# A nanobody against a bacterial family 2 AP endonuclease

The binder covers a surface made mostly of loops, with a few helical residues, on a bacterial family 2 AP endonuclease. The patch mixes nonpolar side chains, including methionine, leucine and proline, with acidic and basic ones.

Target sequence: MPKFAANLSMMFNELPFLDRFAAAADAGFNAVEFLFPYDYPADLLAEKLRQHGLQQVLFNTAPGDVGAGEWGLAALPGRQQDARADIDRALSYALALDCPNVHVMAGVVPPGEDAQRYRDTFIDNLRYAADTYAKHGVKVMIEALSPQVKPNYLFSSQHQAAALQAEIDRANVFIQFDFFHAQLVDGNISGLIASLAGRYGHIQIASVPDRHEPDSGELDYGWLFERLDQQGYQGWIGCEYKPRGETRAGLAWVTPYL

Starting binder, a 124-residue nanobody (VHH): QVQLQESGGGLVQPGGSLRLSCAASGFTFSEYAMSWVRQAPGEGREWVSDIDGSNGFPFYADSVKGRFTIARDNVKNTLYLLMDSLKSDDTAVYYCARPKGVSSRTSIGVLAHWGQGTQVTVSS

The two are predicted to dock like this:
Amino acid sequence: MPKFAANLSMMFNELPFLDRFAAAADAGFNAVEFLFPYDYPADLLAEKLRQHGLQQVLFNTAPGDVGAGEWGLAALPGRQQDARADIDRALSYALALDCPNVHVMAGVVPPGEDAQRYRDTFIDNLRYAADTYAKHGVKVMIEALSPQVKPNYLFSSQHQAAALQAEIDRANVFIQFDFFHAQLVDGNISGLIASLAGRYGHIQIASVPDRHEPDSGELDYGWLFERLDQQGYQGWIGCEYKPRGETRAGLAWVTPYL
Amino acid sequence: QVQLQESGGGLVQPGGSLRLSCAASGFTFSEYAMSWVRQAPGEGREWVSDIDGSNGFPFYADSVKGRFTIARDNVKNTLYLLMDSLKSDDTAVYYCARPKGVSSRTSIGVLAHWGQGTQVTVSS
């Protein structure tokens, strides 16, 4: 039976962020995820989770200087101290929130730069993150991003993510398998569910191409959830989509699973 | 009093890049989603991009996906639009806008506060 987490960066966004915890719980979710907690003290977020009986299942390392076009630091040559400070900060939040999964964001490779140098940098910093997090039972997630969403991101396909995972060579590094990005780049989602079994630790979903509720678009999510159950996937599925209107009005698709 | 002031527009050749900024004051910036909207000569307003306040999650119109990046700096109270691979069709006045409440914005109709706009001209 699939387990769903509400992505509070996108769902219930008709409300201020701190009010979204109550809204997710009231809608029947037992788990949440979000991109970045760093605008809030960790103890404040932990109390929101406790007050509403919610489990935090995923968040990201800090994205860097987004005004300058950065989206992750771990792949950026010459930024090791900054990247590892972000990795350490994310661990402190993960422990405070009792969050088992942290997405360590790679980064953007500017045109004309040596992509292999960025890839080597990423592997080195991910080994640091994996070794540091393993002491606390925290898993590291890596996520391929489609170029339609994040141009020039270090990697965009599930095949590239699998190659990176193997080269990082750490037992607590898993693929964050976002079906929205995977459909835009790879396709054959059911084939990837089977071929990558045991290698992904978190899944995210949205309709394709519009990135709304997964009850429409080109992917048959009911069928895909059955494939995940058949593969024995025990992890979370993050609902990372933009509601077409009020979030609660669009939840009929998930209600049978809550 | 809510104030929004755009800057960074100008003349650029096709394929070029620009960075727009929007300085915000008179409200708690980090609590609000923010939007970029553009208006080409003789046309209606076209939604370009939104960004959530607290988590910075971005949304884009199909016409700009993969070319534009919205960003915010909640310390500097500044909204950005990083525009790459500019086309003549991107020629417009670009407005920074804020919704009436803290809710996410999915249409122009909920935007209540607007800047004066900054001109972007992409000449062939």
């Amino acid at each position: 039976m699939p387990k769903f987490a509400a992505n509070l960066s996108m769902m219930f966004n008709e409300l201020p962020f701190l009010d979204r915890f109550a809204a997710a719980a009231d809608a029947g979710f037992n788990a949440v995820e979000f991109l970045f907690p760093y605008d809030y003290p960790a103890d404040l977020l932990a109390e929101k989770l406790r007050q509403h009986g919610l489990q935090q299942v995923l968040f990201n390392t800090a994205p860097g200087d987004v005004g300058a076009g950065e989206w992750g630091l771990a792949a950026l040559p010459g930024r090791q101290q900054d990247a590892r400070a972000d990795i350490d900060r994310a661990l402190s939040y993960a422990l405070a929130l009792d969050c088992p999964n942290v997405h360590v964001m790679a980064g953007v490779v500017p045109p004309g730069e040596d992509a292999q140098r960025y890839r080597d940098t990423f592997i080195d910093n991910l080994r640091y993150a994996a070794d540091t997090y393993a002491k606390h039972g925290v898993k590291v997630m890596i996520e391929a991003l489609s170029p339609q969403v994040k141009p020039n991101y270090l990697f965009s396909s599930q095949h590239q993510a699998a190659a990176l995972q193997a080269e990082i060579d750490r037992a607590n590094v898993f693929i964050q398998f976002d079906f929205f990005h995977a459909q835009l780049v790879d396709g054959n989602i059911s084939g990837l569910i089977a071929s990558l079994a045991g290698r992904y630790g978190h899944i995210q979903i949205a309709s394709v191409p519009d990135r709304h509720e997964p009850d429409s678009g080109e992917l048959d999510y009911g069928w895909l959830f059955e494939r995940l159950d058949q593969q024995g996937y025990q992890g979370w599925i993050g609902c990372e989509y933009k509601p077409r209107g009020e979030t609660r009005a669009g939840l009929a698709w998930v209600t049978p699973y809550l | 009093q809510v104030q929004l002031q755009e800057s960074g527009g100008g003349l650029v050749q096709p394929g070029g890049s620009l960075r727009l900024s929007c300085a915000a004051s008179g409200f708690t910036f980090s609590e609000y989603a923010m939007s970029w909207v553009r208006q080409a000569p003789g046309e209606g307003r076209e939604w370009v991009s939104d960004i959530d306040g607290s988590n910075g999650f971005p949304f884009y119109a199909d016409s700009v996906k993969g070319r534009f990046t919205i960003a915010r700096d909640n310390v500097k109270n500044t909204l950005y639009l990083l525009m790459d691979s500019l086309k003549s069709d991107d020629t417009a006045v670009y407005y920074c806008a804020r919704p009436k409440g803290v809710s996410s914005r999915t249409s122009i109709g909920v935007l209540a506060h607007w800047g004066q706009g900054t001109q972007v001209t992409v000449s062939s």

Numbering is sequential along each chain and follows no antibody scheme. All structures and mutational effects here come from computation, not experiment. Each mutant is built on and compared with the parent, the best design up to that point.

## Val102→Arg

Val102→Arg leaves the nanobody a far weaker predicted binder. In the parent, this CDR3 valine rests against target Pro16. With the longer, charged arginine, the complex cannot be modelled reliably, so no new contacts explain the loss. The parent is unchanged.

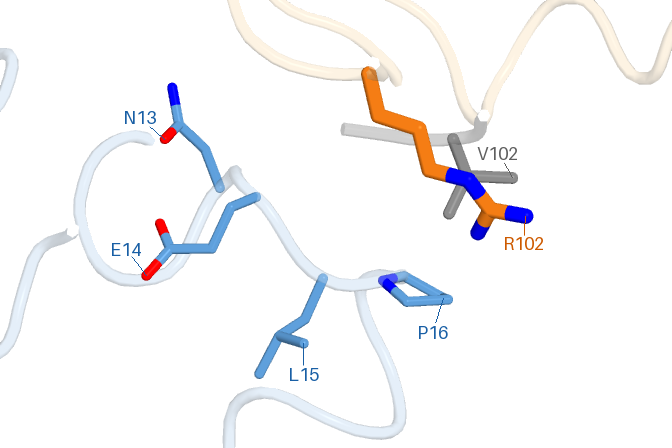
Val102→Arg, with the old side chain in gray, the new one in orange, and target Asn13, Glu14, Leu15 and Pro16 in blue. These views use one predicted model apiece and draw its polar contacts as dashes; the description keeps to bonds found in a majority of the models.

## Ser54→Phe/Asn55→Ser

The binder with Ser54→Phe/Asn55→Ser should bind the target far less avidly than the parent. In CDR2, Ser54 lies against target Phe17 and Tyr40, while binder Asn55 hydrogen-bonds to target Ser9 and the backbone of Leu35 and Phe36. The mutant has no dependable placement. Added bulk at 54 or lost hydrogen bonds at 55 could be responsible, and neither mutation is kept.

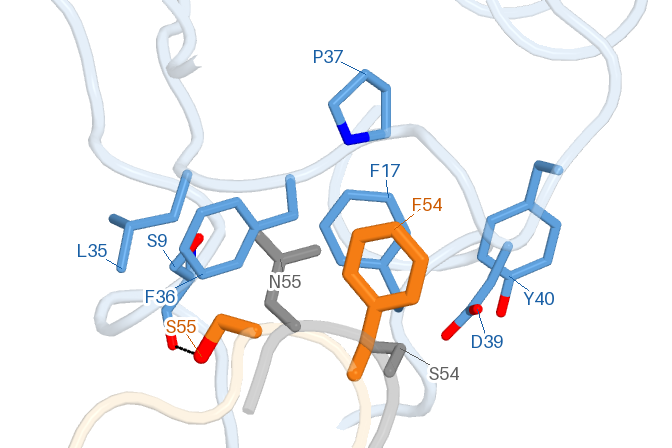
Ser54→Phe/Asn55→Ser, with target residues including Ser9, Phe17, Leu35, Phe36 and Tyr40.

## Phe57→Lys

If the binder takes on Phe57→Lys, its engagement with the target will likely be severely impaired. The CDR2 phenylalanine sits against target Ser9, Met10, Leu35 and Glu240. Lysine might seem a partner for that glutamate, but no convincing complex emerges. A charge is probably a poor replacement for a nonpolar ring beside methionine and leucine. Phe57 stays.

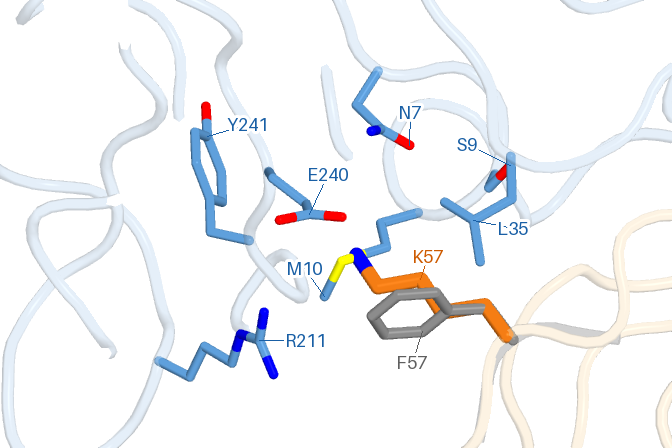
Phe57→Lys laid onto the parent's pose, with target residues including Ser9, Met10, Leu35, Arg211 and Glu240.

## Asn55→Ser

Asn55→Ser alone likely makes a poorer binder than the parent. Serine may be too short to reproduce asparagine's hydrogen bonds to the target, though the mutant's position is too uncertain to confirm this. The loss is smaller than with Ser54→Phe/Asn55→Ser, suggesting that the phenylalanine adds a penalty in that pair. The mutation is dropped.

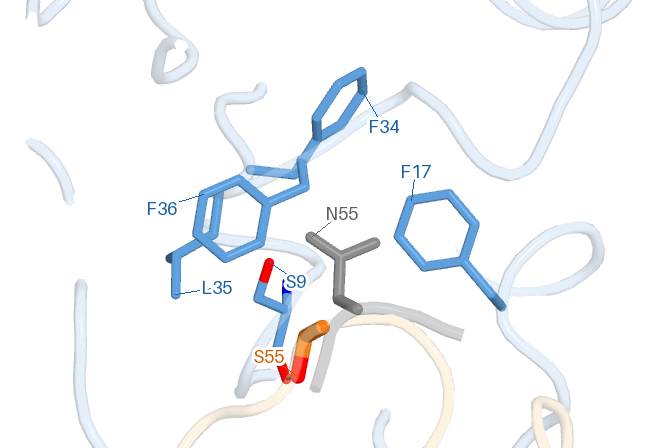
Asn55→Ser, with target Ser9, Phe17, Phe34, Leu35 and Phe36.

## Phe57→Ile

For the Phe57→Ile mutant, the predicted affinity holds roughly steady. Isoleucine keeps the contacts with target Met10 and Glu240 and exchanges Ser9 and Leu35 for Arg211. Nearby, binder Asn55 shifts some of its packing from target Ser9 to Phe36. Together with the lysine result, this suggests that position 57 needs nonpolar bulk but not necessarily a ring. With no clear gain, the parent keeps phenylalanine.

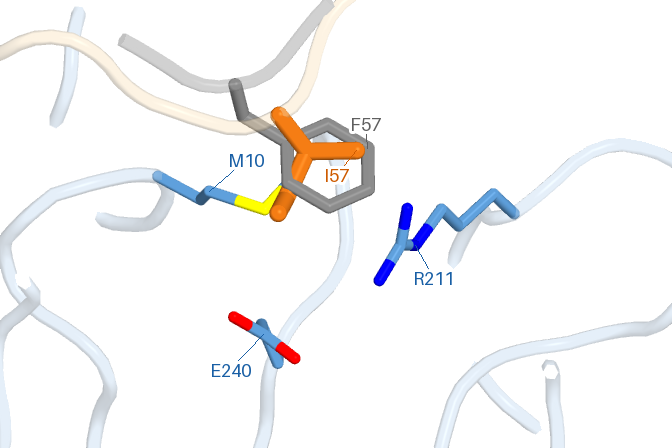
Phe57→Ile, with the parent laid onto the mutant's pose beside target Met10, Arg211 and Glu240.

## Asn55→Gly

Asn55→Gly leaves the nanobody a stronger predicted binder. Glycine gives up all of asparagine's hydrogen bonds and only grazes target Trp71. Binder Asp52 also loses its salt bridge to target Arg20, binder Ser54 leaves target Phe17, and binder Asp73 approaches the like-charged target Asp65. In return, binder Phe57 and Pro58 gain packing against target Arg211 and Val149, respectively.

These contacts alone do not explain the improvement. Glycine allows backbone angles that other residues disfavor, which may let CDR2 settle more comfortably. This mutant becomes the parent.

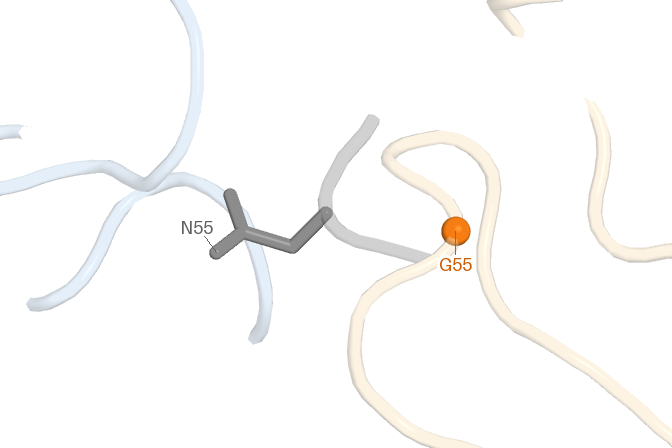
Asn55→Gly, with the earlier binder laid onto the mutant's pose and no target residue near enough to draw.

## Asp52→Gly

The binder with Asp52→Gly should bind far less avidly than the parent. This CDR2 aspartate now only brushes target Ser9, yet without it the binder cannot be placed with confidence. So slight a contact does not account for the loss. Aspartate may help shape a loop that already has glycines at 55 and 56. Asp52 is retained.

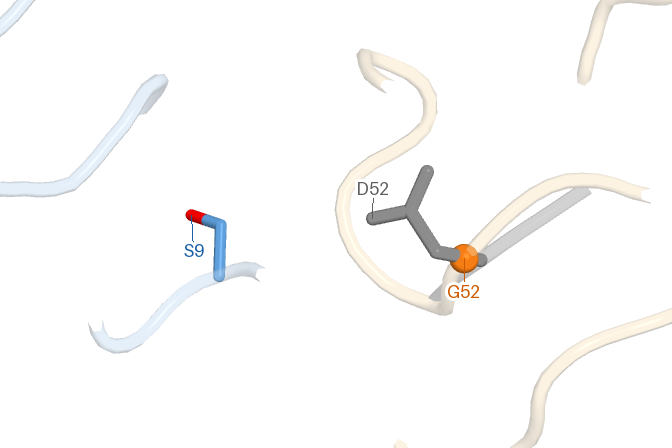
Asp52→Gly, with target Ser9.

## Ser104→Gly

If the binder takes on Ser104→Gly, its engagement will likely be impaired. The CDR3 serine hydrogen-bonds to target Asn13, whereas glycine makes only glancing contact with Asn13 and Lys242. Losing that bond, perhaps along with some loop rigidity, is a plausible cause. Serine stays.

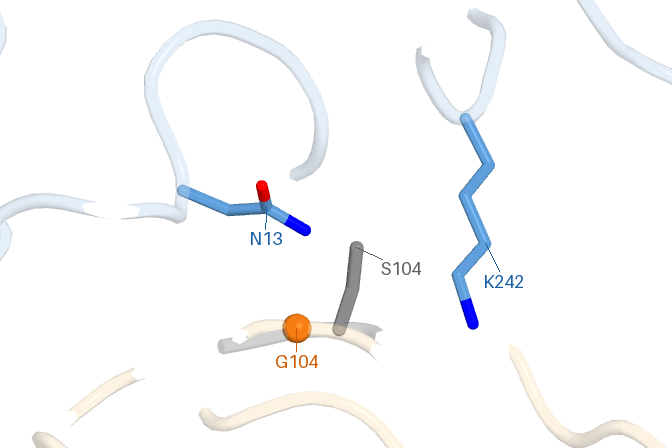
Ser104→Gly, with target Asn13 and Lys242.

## Val102→Arg on the Gly55 parent

Val102→Arg in this background likely makes a far better binder than the parent. Valine here touches target Glu14 and Leu15, and arginine extends that packing to Pro16. Its charge suits the neighborhood of Glu14, although no salt bridge between them is modelled. Elsewhere, Glu31 in CDR1 gains a salt bridge to target Arg20 and a hydrogen bond to the backbone of target Phe17, while binder Ser103 gains one to target Asn13.

The same mutation is strongly unfavorable in the starting design, which differs only at position 55. Gly55 may therefore seat the binder in a way that accommodates arginine. Arg102 is carried forward.

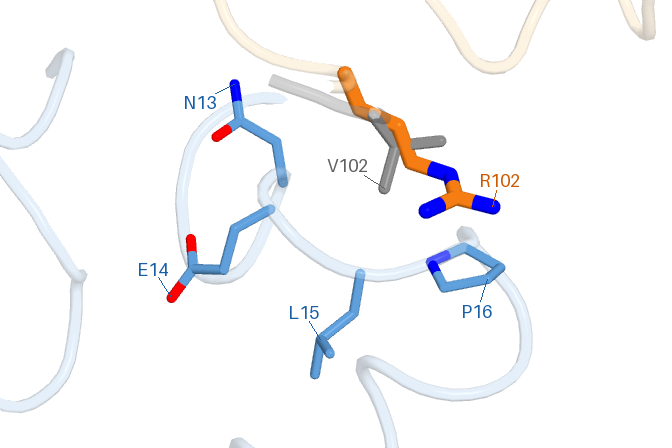
Val102→Arg, with target Asn13, Glu14, Leu15 and Pro16.

## Arg102→Ser/Ser103→Thr

For the Arg102→Ser/Ser103→Thr mutant, the predicted affinity declines sharply. Arginine's packing along target Glu14, Leu15 and Pro16 shrinks to a marginal contact with Glu14. Binder Thr103 leans on that glutamate but lacks serine's hydrogen bond to target Asn13. Both positions give something up, so this mutant cannot apportion the loss. The parent stands.

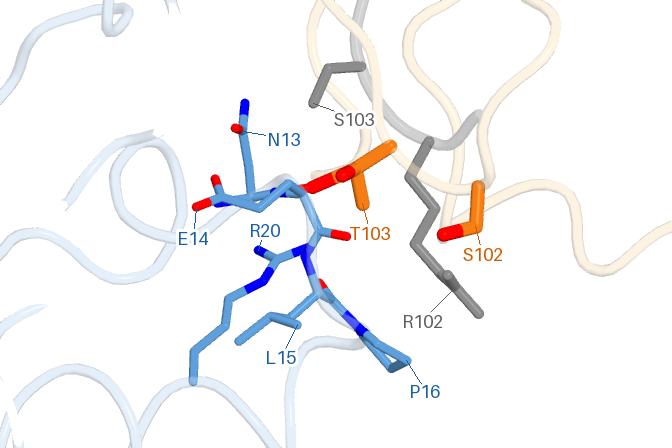
Arg102→Ser/Ser103→Thr, with target Asn13, Glu14, Leu15, Pro16 and Arg20.

## Gly56→Tyr

Gly56→Tyr leaves the nanobody a far weaker predicted binder. The CDR2 glycine scarcely reaches target Leu35 and Trp71, while tyrosine packs against both and against Phe36. However, the binder shifts. Its Glu31 loses packing with target Pro16 and the hydrogen bond to Phe17, and framework Arg19 loses its hydrogen bond to the backbone of target Gly67. Making room for the ring appears to cost more than the new packing returns, and glycine stays.

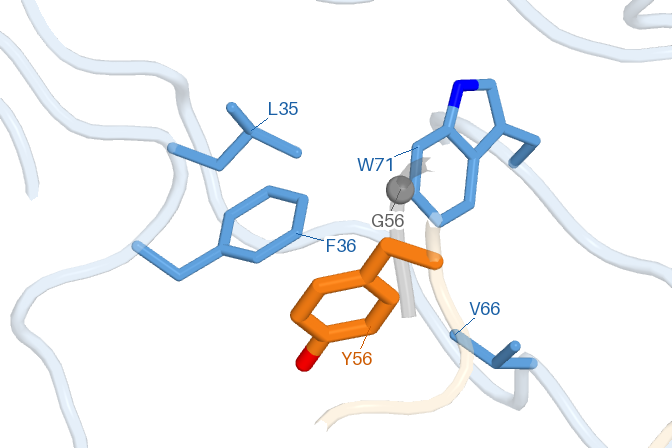
Gly56→Tyr, with target Leu35, Phe36, Val66 and Trp71.

## Gly56→Trp

The binder with Gly56→Trp should bind far less avidly than the parent. Target Leu35 and Trp71 would be chemically suitable neighbors for tryptophan, but no trustworthy binding geometry results. As with tyrosine, the likely difficulty is too little room or a backbone that needs glycine. The mutation is not kept.

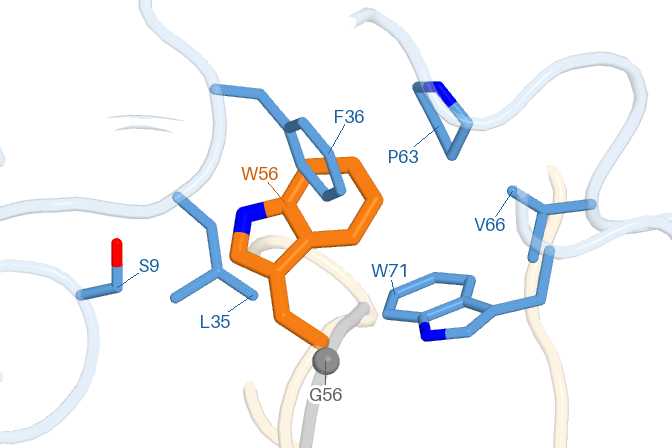
Gly56→Trp, with target residues including Leu35, Phe36, Val66 and Trp71.

## Ser103→Thr/Thr106→Glu

If the binder takes on Ser103→Thr/Thr106→Glu, its engagement will likely be enhanced. In CDR3, Thr106 hardly meets target Lys242, whereas the longer, negatively charged glutamate forms a salt bridge with it. Binder position 103 trades its hydrogen bond to target Asn13 for packing against Asn13 and Glu14. The backbone of binder Ser104 also gains a hydrogen bond to target Lys242, and framework Asp73 comes to rest on target Val66.

The salt bridge is an attractive explanation, but neither mutation is tested alone. Both pass into the new parent.

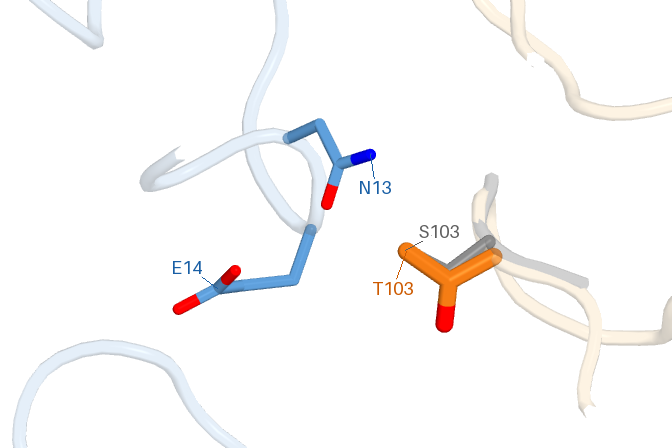
Ser103→Thr, with target Asn13 and Glu14.

## Gly55→Leu

Gly55→Leu likely makes a far poorer binder than the parent. Leucine replaces glycine's faint contact with target Trp71 by packing against Phe36. Meanwhile, binder Glu31 loses its hydrogen bond to target Phe17 and its salt bridge to Arg20, and binder Asp52 loses contact with target Met10. A side chain here probably disturbs the CDR2 arrangement that glycine permits, with effects reaching CDR1. Gly55 remains.

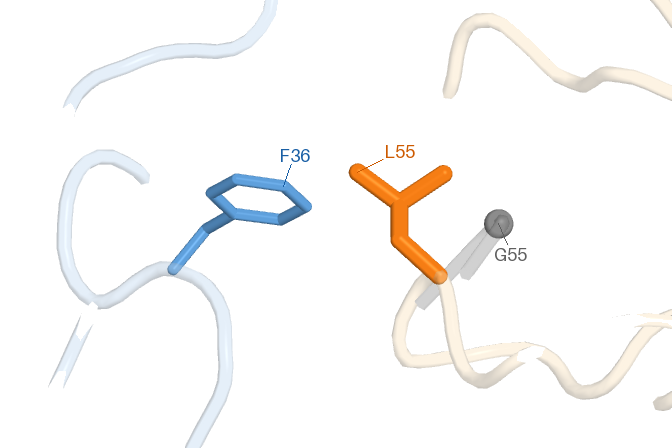
Gly55→Leu, with target Phe36.

## Asn55→Gly/Val102→Arg/Ser103→Thr/Thr106→Glu

The best design of the series carries these four mutations. It is predicted to bind far better than the start, and its interface is modelled with confidence.

Final sequence: QVQLQESGGGLVQPGGSLRLSCAASGFTFSEYAMSWVRQAPGEGREWVSDIDGSGGFPFYADSVKGRFTIARDNVKNTLYLLMDSLKSDDTAVYYCARPKGRTSRESIGVLAHWGQGTQVTVSS

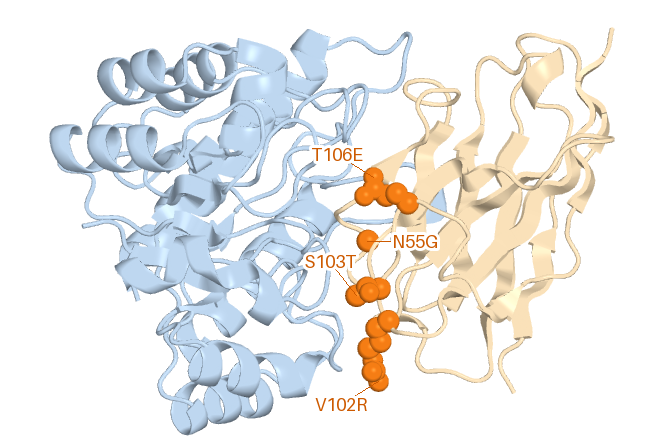
The whole final complex, with the target in pale blue, the binder in pale orange, and side chains that differ from the start as orange spheres.

## What this target wants from a binder

In CDR2, the predictions favor a sizeable nonpolar residue at 57, where phenylalanine meets target Met10, Leu35, Arg211 and Glu240. Isoleucine does about as well in the starting background. They also favor glycine at 55 and 56 and retaining aspartate at 52, probably for loop shape more than direct contact.

In CDR3, they favor arginine at 102 along target Glu14 to Pro16, provided binder position 55 is glycine, together with a hydrogen-bonding serine at 104 and the Thr103/Glu106 pair. Acidic binder residues meet the target's basic ones: Asp50 and Glu106 pair with Lys242, and Glu31 with Arg20, although the roles of Asp50 and Glu31 are untested by mutation.

The predictions disfavor lysine at 57, serine or leucine at 55, large aromatics at 56 and possibly 54, and glycine at 52 or 104. They especially discourage adding local packing at 55 or 56 when it costs contacts elsewhere, such as those of binder Glu31.